# A minibinder for a glutaredoxin family protein

The target is a glutaredoxin family protein from Candidatus Endolissoclinum faulkneri.

Target sequence: MEVNMTEIVFYHLTSVTVNKALSRLLGKTLAAGERAVVLLASPQKVQALDYHLWVYDEKSWLPHGAQQYDKANLQPIWLTHRNENPNGARFLFLVERQKAFEFTSFKRVFDLFDGDNYNSIAAARVRWKLARDAGHALTCWRQKNGGSWAKIA

Starting binder: MSESLEKLKEELKKLVKEYNVSDLSDEEIEENLKEIKEIVKSYNPDDSEEKEEKAYKILHKLILIKDPEDYAKYAKVFIKGKRLIREAMKKQ

In silico complex, binder last:
């Protein structure tokens, strides 16, 4: 039997907001034909990201749902504060220190953390070590001062 | 003014029906378009982003994309709908 190996990509954020980085990665996710779940720390953070995605760029569109009424199974992007996958996504986005209890059902996990926050970096290193010890394929990207990305692991 | 709002509703209806991406009945489509029209009618610069969010959420229900492969095909439709709404709001 083949064991599904989840790939985990860490994003060390330094010069753009997490919301801006997330918006760009979600656009690439949809362009690649994939569905996503975005896991946030609280209902308030879910609401804030939901608002941001609707109004941030009049020249773009990221179709998504977050509310009970949004028929989650029909949404290509689902925003939540609970460990759930109601839209059948293969990509999971972890926003700032979130842990998914059962992320191994996802093809790829995006771990976005604040690279200017000492405790955020320390917490990300713990998540990195645990994932490495479990045998996952790991990549880390650090955002340079100019906004481009450099692979650092 | 009411002609501009009815023109907006008709343009959005054309987009929704032409692309046929919604499982909604004709009556449900009409009720949702009427709701967008009322939001635009009530537009105020002080709460413009709140009104935009509400209207765009309704438009999303009308142009629902289930499969990500359809994203590139229908994103232009949604963006056109957003622009029509935004332009109609500016004229209030």
């Amino acid at each position: 039997m083949e064991v599904n190996m989840t790939e985990i990509v860490f994003y060390h954020l330094t010069s753009v907001t997490v919301n801006k980085a997330l918006s760009r990665l979600l656009g690439k996710t949809l362009a690649a034909g994939e569905r996503a779940v975005v896991l946030l720390a609280s209902p308030q953070k879910v609401q804030a990201l939901d608002y941001h995605l609707w109004v941030y760029d009049e020249k773009s569109w990221l179709p998504h749902g977050a509310q009970q009424y949004d028929k989650a199974n029909l949404q290509p992007i689902w925003l939540t504060h609970r460990n759930e996958n109601p839209n059948g996504a293969r990509f999971l986005f972890l926003v700032e220190r979130q842990k998914a209890f059962e992320f191994t059902s996802f093809k790829r996990v995006f771990d976005l953390f604040d690279g200017d926050n000492y405790n955020s970096i320390a917490a990300a290193r713990v998540r990195w070590k645990l994932a490495r010890d479990a045998g996952h394929a790991l990549t880390c990207w650090r955002q340079k001062n100019g906004g481009s990305w450099a692979k650092i692991a | 003014m009411s002609e501009s709002l009815e023109k907006l509703k008709e343009e959005l209806k054309k987009l929704v029906k032409e692309y046929n991406v919604s499982d909604l009945s004709d009556e449900e489509i009409e009720e949702n378009l009427k709701e967008i029209k009322e939001i635009v009618k009530s537009y105020n610069p002080d709460d413009s982003e709140e009104k935009e969010e509400k209207a765009y959420k309704i438009l999303h229900k009308l142009i629902l994309i289930k499969d990500p492969e359809d994203y590139a095909k229908y994103a232009k439709v949604f963006i056109k709908g957003k622009r029509l709404i935004r332009e109609a709001m500016k004229k209030q």

Every structure here is predicted, and every binding outcome is computed from those structures rather than measured.

## Helices 3 and 4 and their neighboring loops

We begin with the binder mutations Glu49Asp and Ile79Phe. Glu49, in a loop, hydrogen-bonds to target Tyr51, while Ile79, on helix 4, rests against target Lys59 and Ser60. The pair brings a predicted loss, so we keep the starting design. Asp49 trades the hydrogen bond for contact with target Val55, and Phe79 shifts from target Lys59 toward Trp61. Either could be responsible.

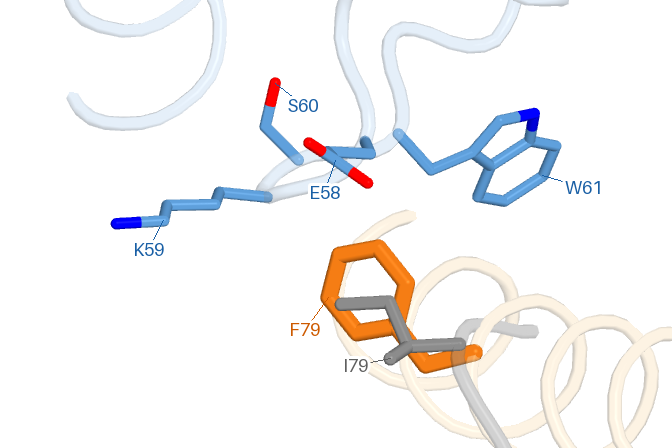
Ile79Phe near target Lys59, Ser60 and Trp61, with the old side chain gray, the new one orange and target residues blue. Each close-up shows one of several predicted models, with close polar atoms joined by dashes; the text follows the consensus of the predictions, so the two can differ.

Next comes His60Gln, on helix 3. The histidine lies against target Trp54 and Pro63 and hydrogen-bonds to Gln75. This mutant scores below the start and is set aside. Glutamine gains hydrogen bonds to target Trp61 and the His64 backbone but misses Gln75, which may matter.

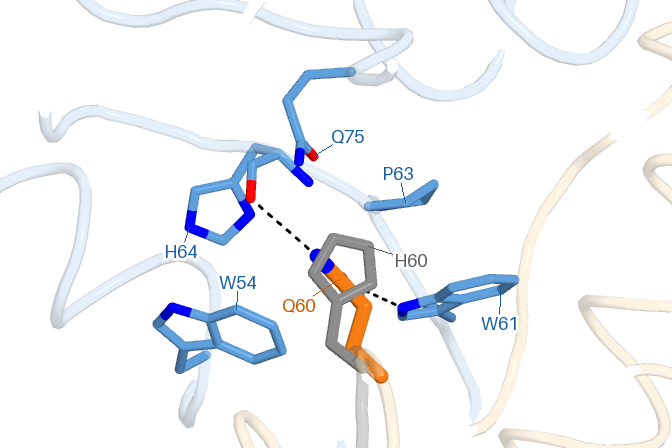
His60Gln among target Trp54, Trp61, Pro63, His64 and Gln75.

Now take Lys57Tyr with Lys82Trp. Lys57, on helix 3, touches target Trp54 and forms a salt bridge with Asp50. Lys82, on helix 4, hydrogen-bonds to the target backbone at Asp57 and Ser60. The predicted loss is large, and we drop both. The model cannot place this binder reliably, perhaps because neutral rings cannot replace the lysines' charged tips.

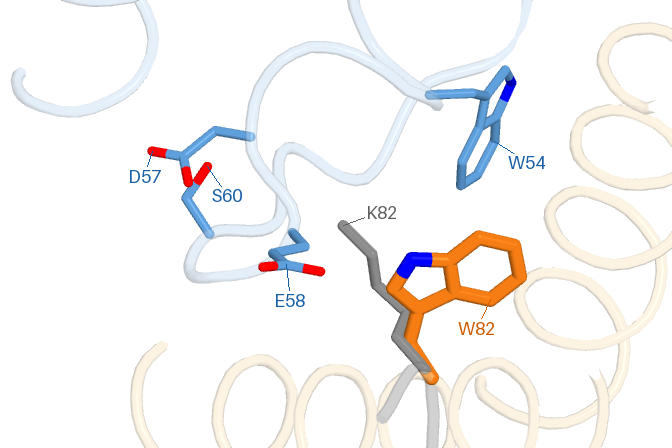
Lys82Trp, overlaid on the earlier design's pose, near target Trp54, Asp57, Glu58 and Ser60.

Lys66Arg arrives with Ile79Tyr. Loop residue Lys66 touches target Leu74 and makes a backbone hydrogen bond with Arg35; Ile79 meets target Lys59 and Ser60. The modelled interaction gets weaker, and neither mutation stays. Arg66 only grazes target Leu74, and Tyr79 retains just Ser60. As with Phe79, binder Lys82 loses its bond to target Asp57, hinting that a ring crowds this corner.

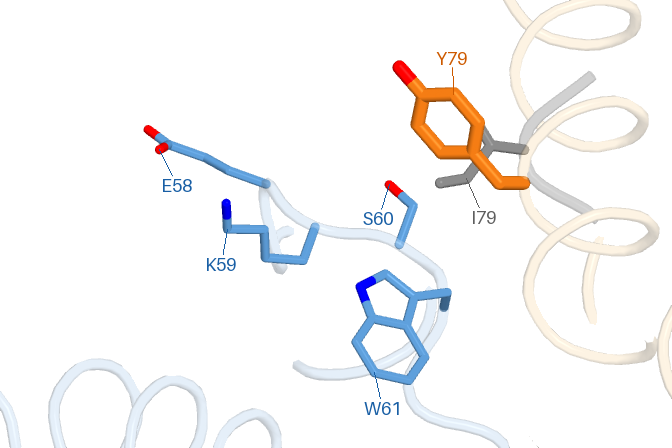
Ile79Tyr beside target Glu58, Lys59, Ser60 and Trp61.

The next mutant pairs Lys57Tyr with Ile65Tyr, replacing the partner of target Asp50 and a loop residue touching target Trp61. It comes out far behind in the prediction and is discarded. Again, no dependable binding arrangement emerges. Tyr57 is the common suspect, but it is never tested alone.

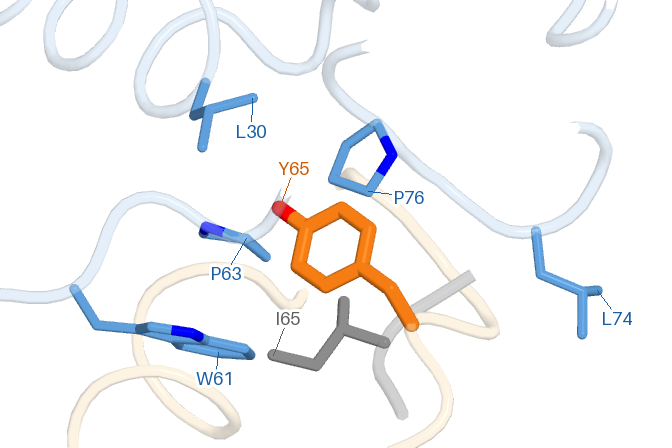
Ile65Tyr near target Leu30, Trp61, Pro63, Leu74 and Pro76.

Consider Glu49Lys with Lys57Arg, at the positions bonded to target Tyr51 and Asp50, respectively. Here we get a predicted gain, and this mutant becomes the running best. Lys49 meets target Val55, and Arg57 preserves both the salt bridge and the Trp54 contact. Binder Glu53 also no longer sits close to target Asp50. A more positive surface plausibly suits that acid, though we cannot divide the credit.

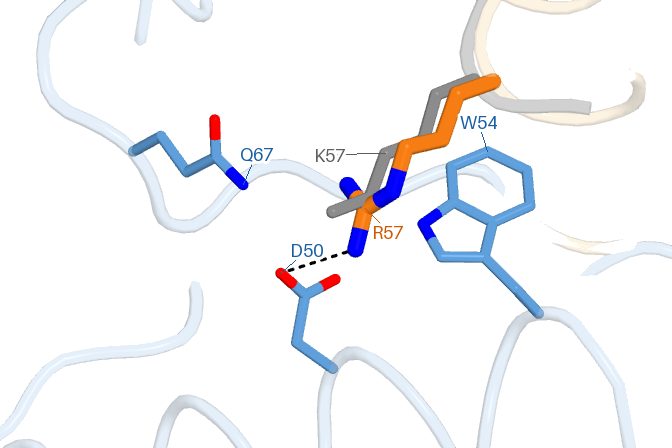
Lys57Arg beside target Asp50, Trp54 and Gln67.

## Around target Trp54 and Trp61

Ile65Val trims a side chain that now touches target Trp61 and Pro63. The mutation is predicted to be damaging, so isoleucine stays. Valine reaches Trp61 but not Pro63, suggesting that the extra carbon fills useful hydrophobic space.

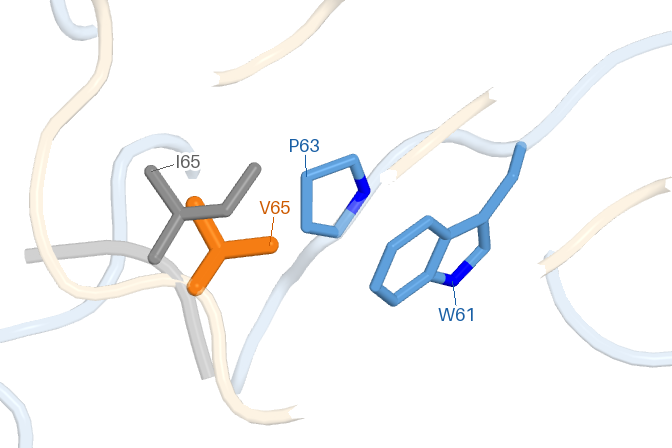
Ile65Val against target Trp61 and Pro63.

On helix 3, we combine Glu50Arg and Arg57Ala. Binder Glu50 only brushes target Tyr51, whereas Arg57 engages target Asp50 and Trp54. The mutant scores far below the running best and goes no further. Arg50 remains peripheral, while Ala57 loses the salt bridge and hardly reaches Trp54, making it the likelier cause.

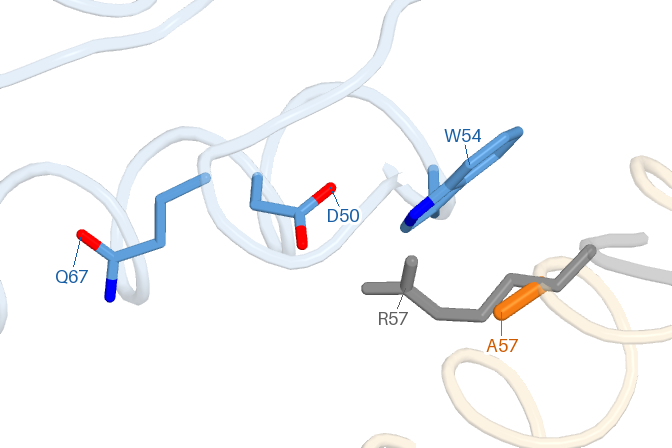
Arg57Ala near target Asp50, Trp54 and Gln67.

What about Ile63Tyr, at a loop position that skims target Trp61? It is predicted to be tolerated, with essentially no change, and we retain isoleucine. Tyrosine makes equally little contact, so its ring probably adds no useful packing.

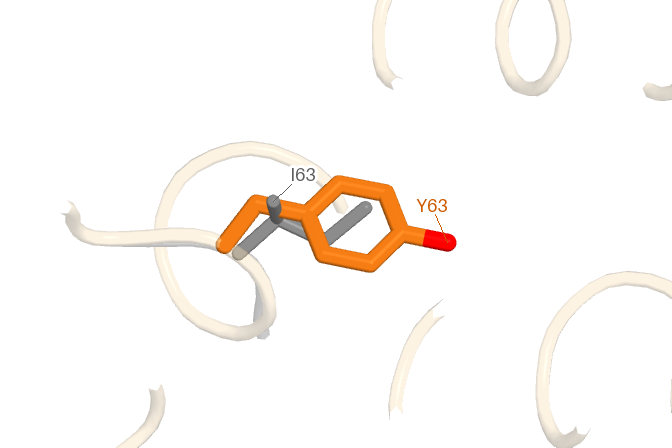
Ile63Tyr, with no target residue close enough to draw.

Then come Asp67Ser and Phe78Tyr. Loop residue Asp67 has no consistent target partner, and Phe78, on helix 4, leans on target Trp61. The pair comes out behind in the prediction and is left out. Ser67 still has no partner and Tyr78 still meets Trp61, so the contacts do not explain the loss.

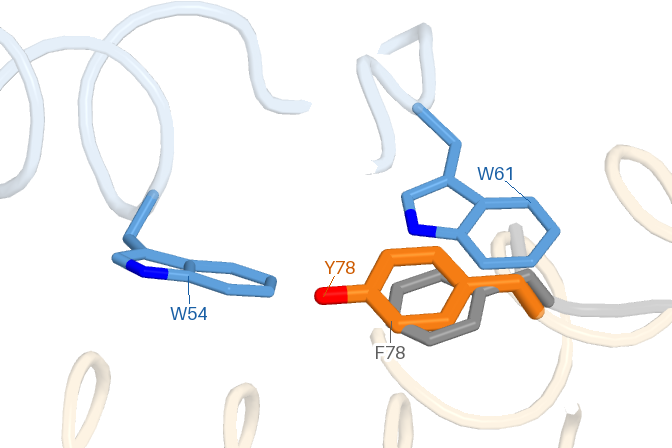
Phe78Tyr beside target Trp54 and Trp61.

Now we combine Glu53Ala and His60Gln. Glu53, on helix 3, lies against target Tyr51 and Trp54; His60 touches target Trp54 and Pro63 and bonds to Gln75. The modelled interaction gets stronger, giving a new running best. Ala53 keeps both aromatic contacts without carrying a charge. Gln60 hydrogen-bonds to target Trp61, the His64 backbone and, this time, Gln75 too. Since His60Gln alone brought a predicted loss in the starting design, its value may depend on its neighbors, or Ala53 may supply the gain.

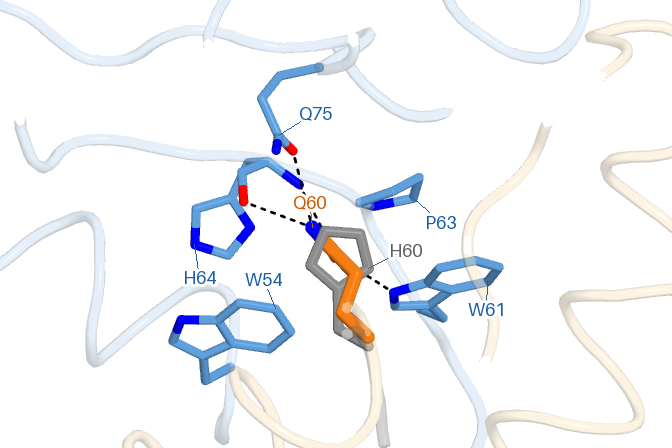
His60Gln surrounded by target Trp54, Trp61, Pro63, His64 and Gln75.

Back on helix 4, Phe78Met accompanies Ile79Asn. Phe78 now contacts both target Trp54 and Trp61, and Ile79 contacts target Lys59 and Ser60. We see a large predicted loss and keep the originals. Met78 still reaches both tryptophans, but Asn79 loses Lys59, and binder Gln60 and Lys82 also give up packing contacts. Flexible or polar replacements may fit this surface less snugly.

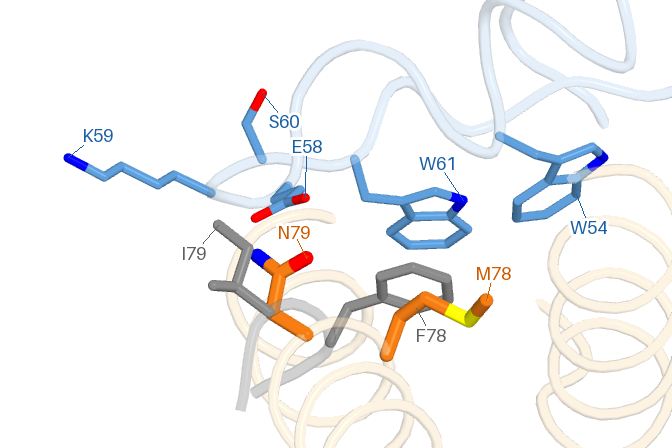
Phe78Met and Ile79Asn near target Trp54, Glu58, Lys59, Ser60 and Trp61.

## The flanks of the tryptophan patch

Arg57Ile replaces a residue that, in the running best, touches target Trp54 and forms salt bridges with Asp50 and Asp70. It scores below that design, so arginine remains. Isoleucine contacts target Trp54 and Tyr69 but cannot pair with either acid. This single mutation suggests that hydrophobic contact cannot substitute for charge here.

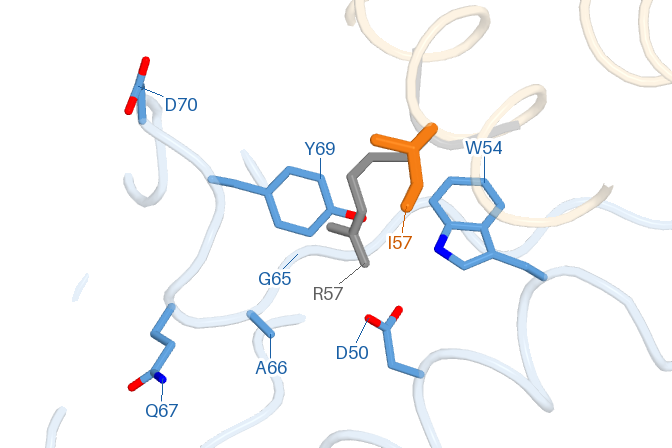
Arg57Ile near target Asp50, Trp54, Tyr69 and Asp70.

Pro68Leu changes a loop residue that has, at this stage, no lasting target contact. It is predicted to be advantageous, and we carry it forward. Leucine settles against target Leu30, Gly33, Glu34 and Pro76, probably because its longer nonpolar side chain covers surface that proline cannot reliably reach. Binder Lys49 also gains a backbone hydrogen bond with target Tyr51.

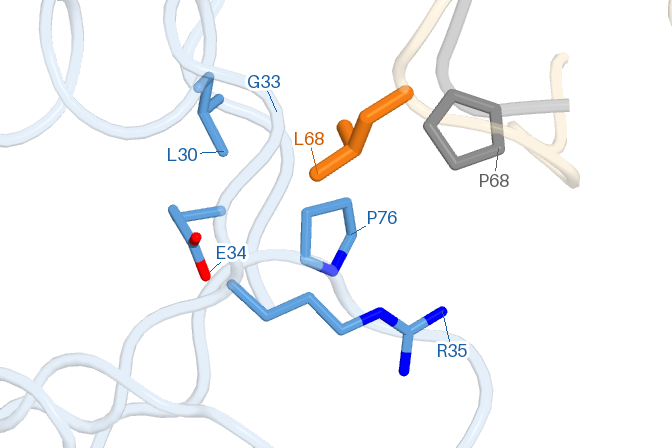
Pro68Leu near target Leu30, Gly33, Glu34, Arg35 and Pro76.

Take Lys49Glu with Gln60Arg. Lys49 engages target Tyr51 and Val55, while Gln60 hydrogen-bonds to target Trp61, His64 and Gln75. The modelled interaction gets much weaker, and the running best stands. Glu49 retains only Val55, and Arg60 keeps only the Gln75 hydrogen bond. Binder Leu68 also loses most of its contacts, so the bulkier arginine, the reversed charge or both may shift the binder.

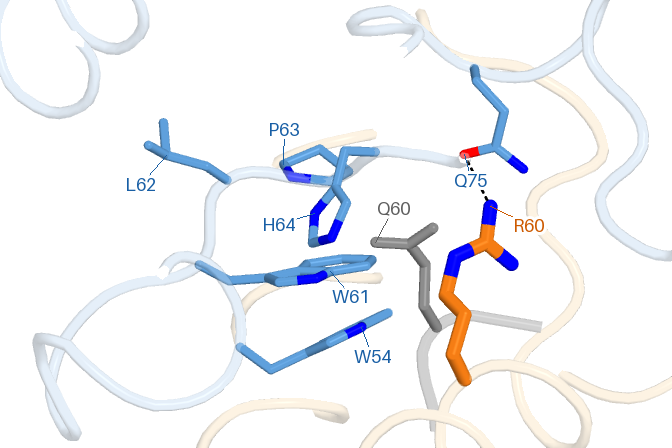
Gln60Arg among target Trp54, Trp61, Pro63, His64 and Gln75.

With Ala53Lys, we lengthen a side chain resting on target Trp54. This mutant comes out behind in the prediction, so alanine stays. Lys53 forms a salt bridge with target Asp50, but binder Arg57 loses its own, and binder Lys49 loses its bond to target Tyr51. The two positive side chains appear to compete for one acid.

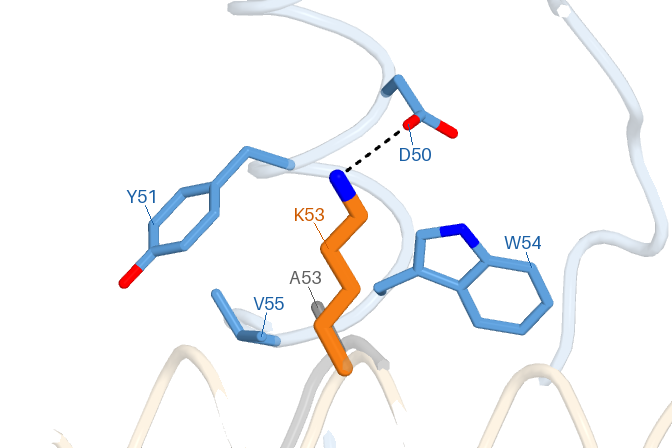
Ala53Lys near target Asp50, Tyr51, Trp54 and Val55.

## What the target asks of a binder

The best design overall carries Glu49Lys, Glu53Ala, Lys57Arg, His60Gln and Pro68Leu. It scores far above the start, and its interface is predicted with confidence.

Final binder: MSESLEKLKEELKKLVKEYNVSDLSDEEIEENLKEIKEIVKSYNPDDSKEKEAKAYRILQKLILIKDLEDYAKYAKVFIKGKRLIREAMKKQ

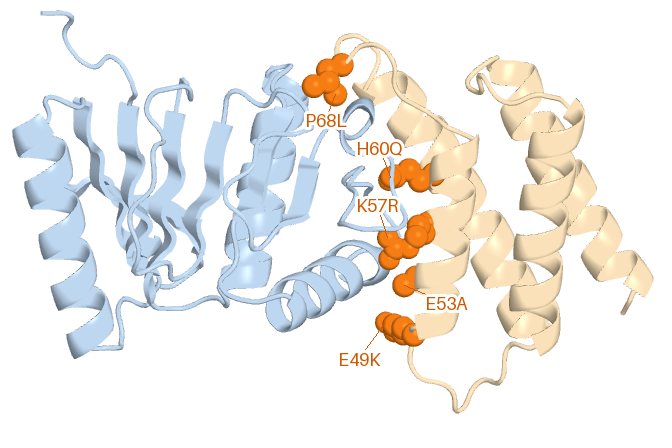
The final complex, with the target pale blue, the binder pale orange and side chains that differ from the start as orange spheres.

The predictions favor covering target Trp54, Trp61 and Pro63 with well-fitted hydrophobic side chains, including binder Ile65 and Phe78, alongside the untested Tyr56 and Tyr71. They favor leucine at binder position 68, reaching target Leu30 and Pro76, and isoleucine at 79, against target Lys59 and Ser60.

Near target Asp50, the models prefer a positive residue at binder position 57 and a small, neutral one at 53. In that company, binder Gln60 supplies a hydrogen-bond network and Lys49 meets target Tyr51 and Val55. Binder Lys82 and Arg86 hold the other flank, around target Glu58.

The predictions argue against removing the charge at binder position 57, adding a competing lysine at 53, or shortening Ile65. Rings at 65, 79 or 82, asparagine at 79 and arginine at 60 also look unfavorable, though each is seen only alongside another mutation.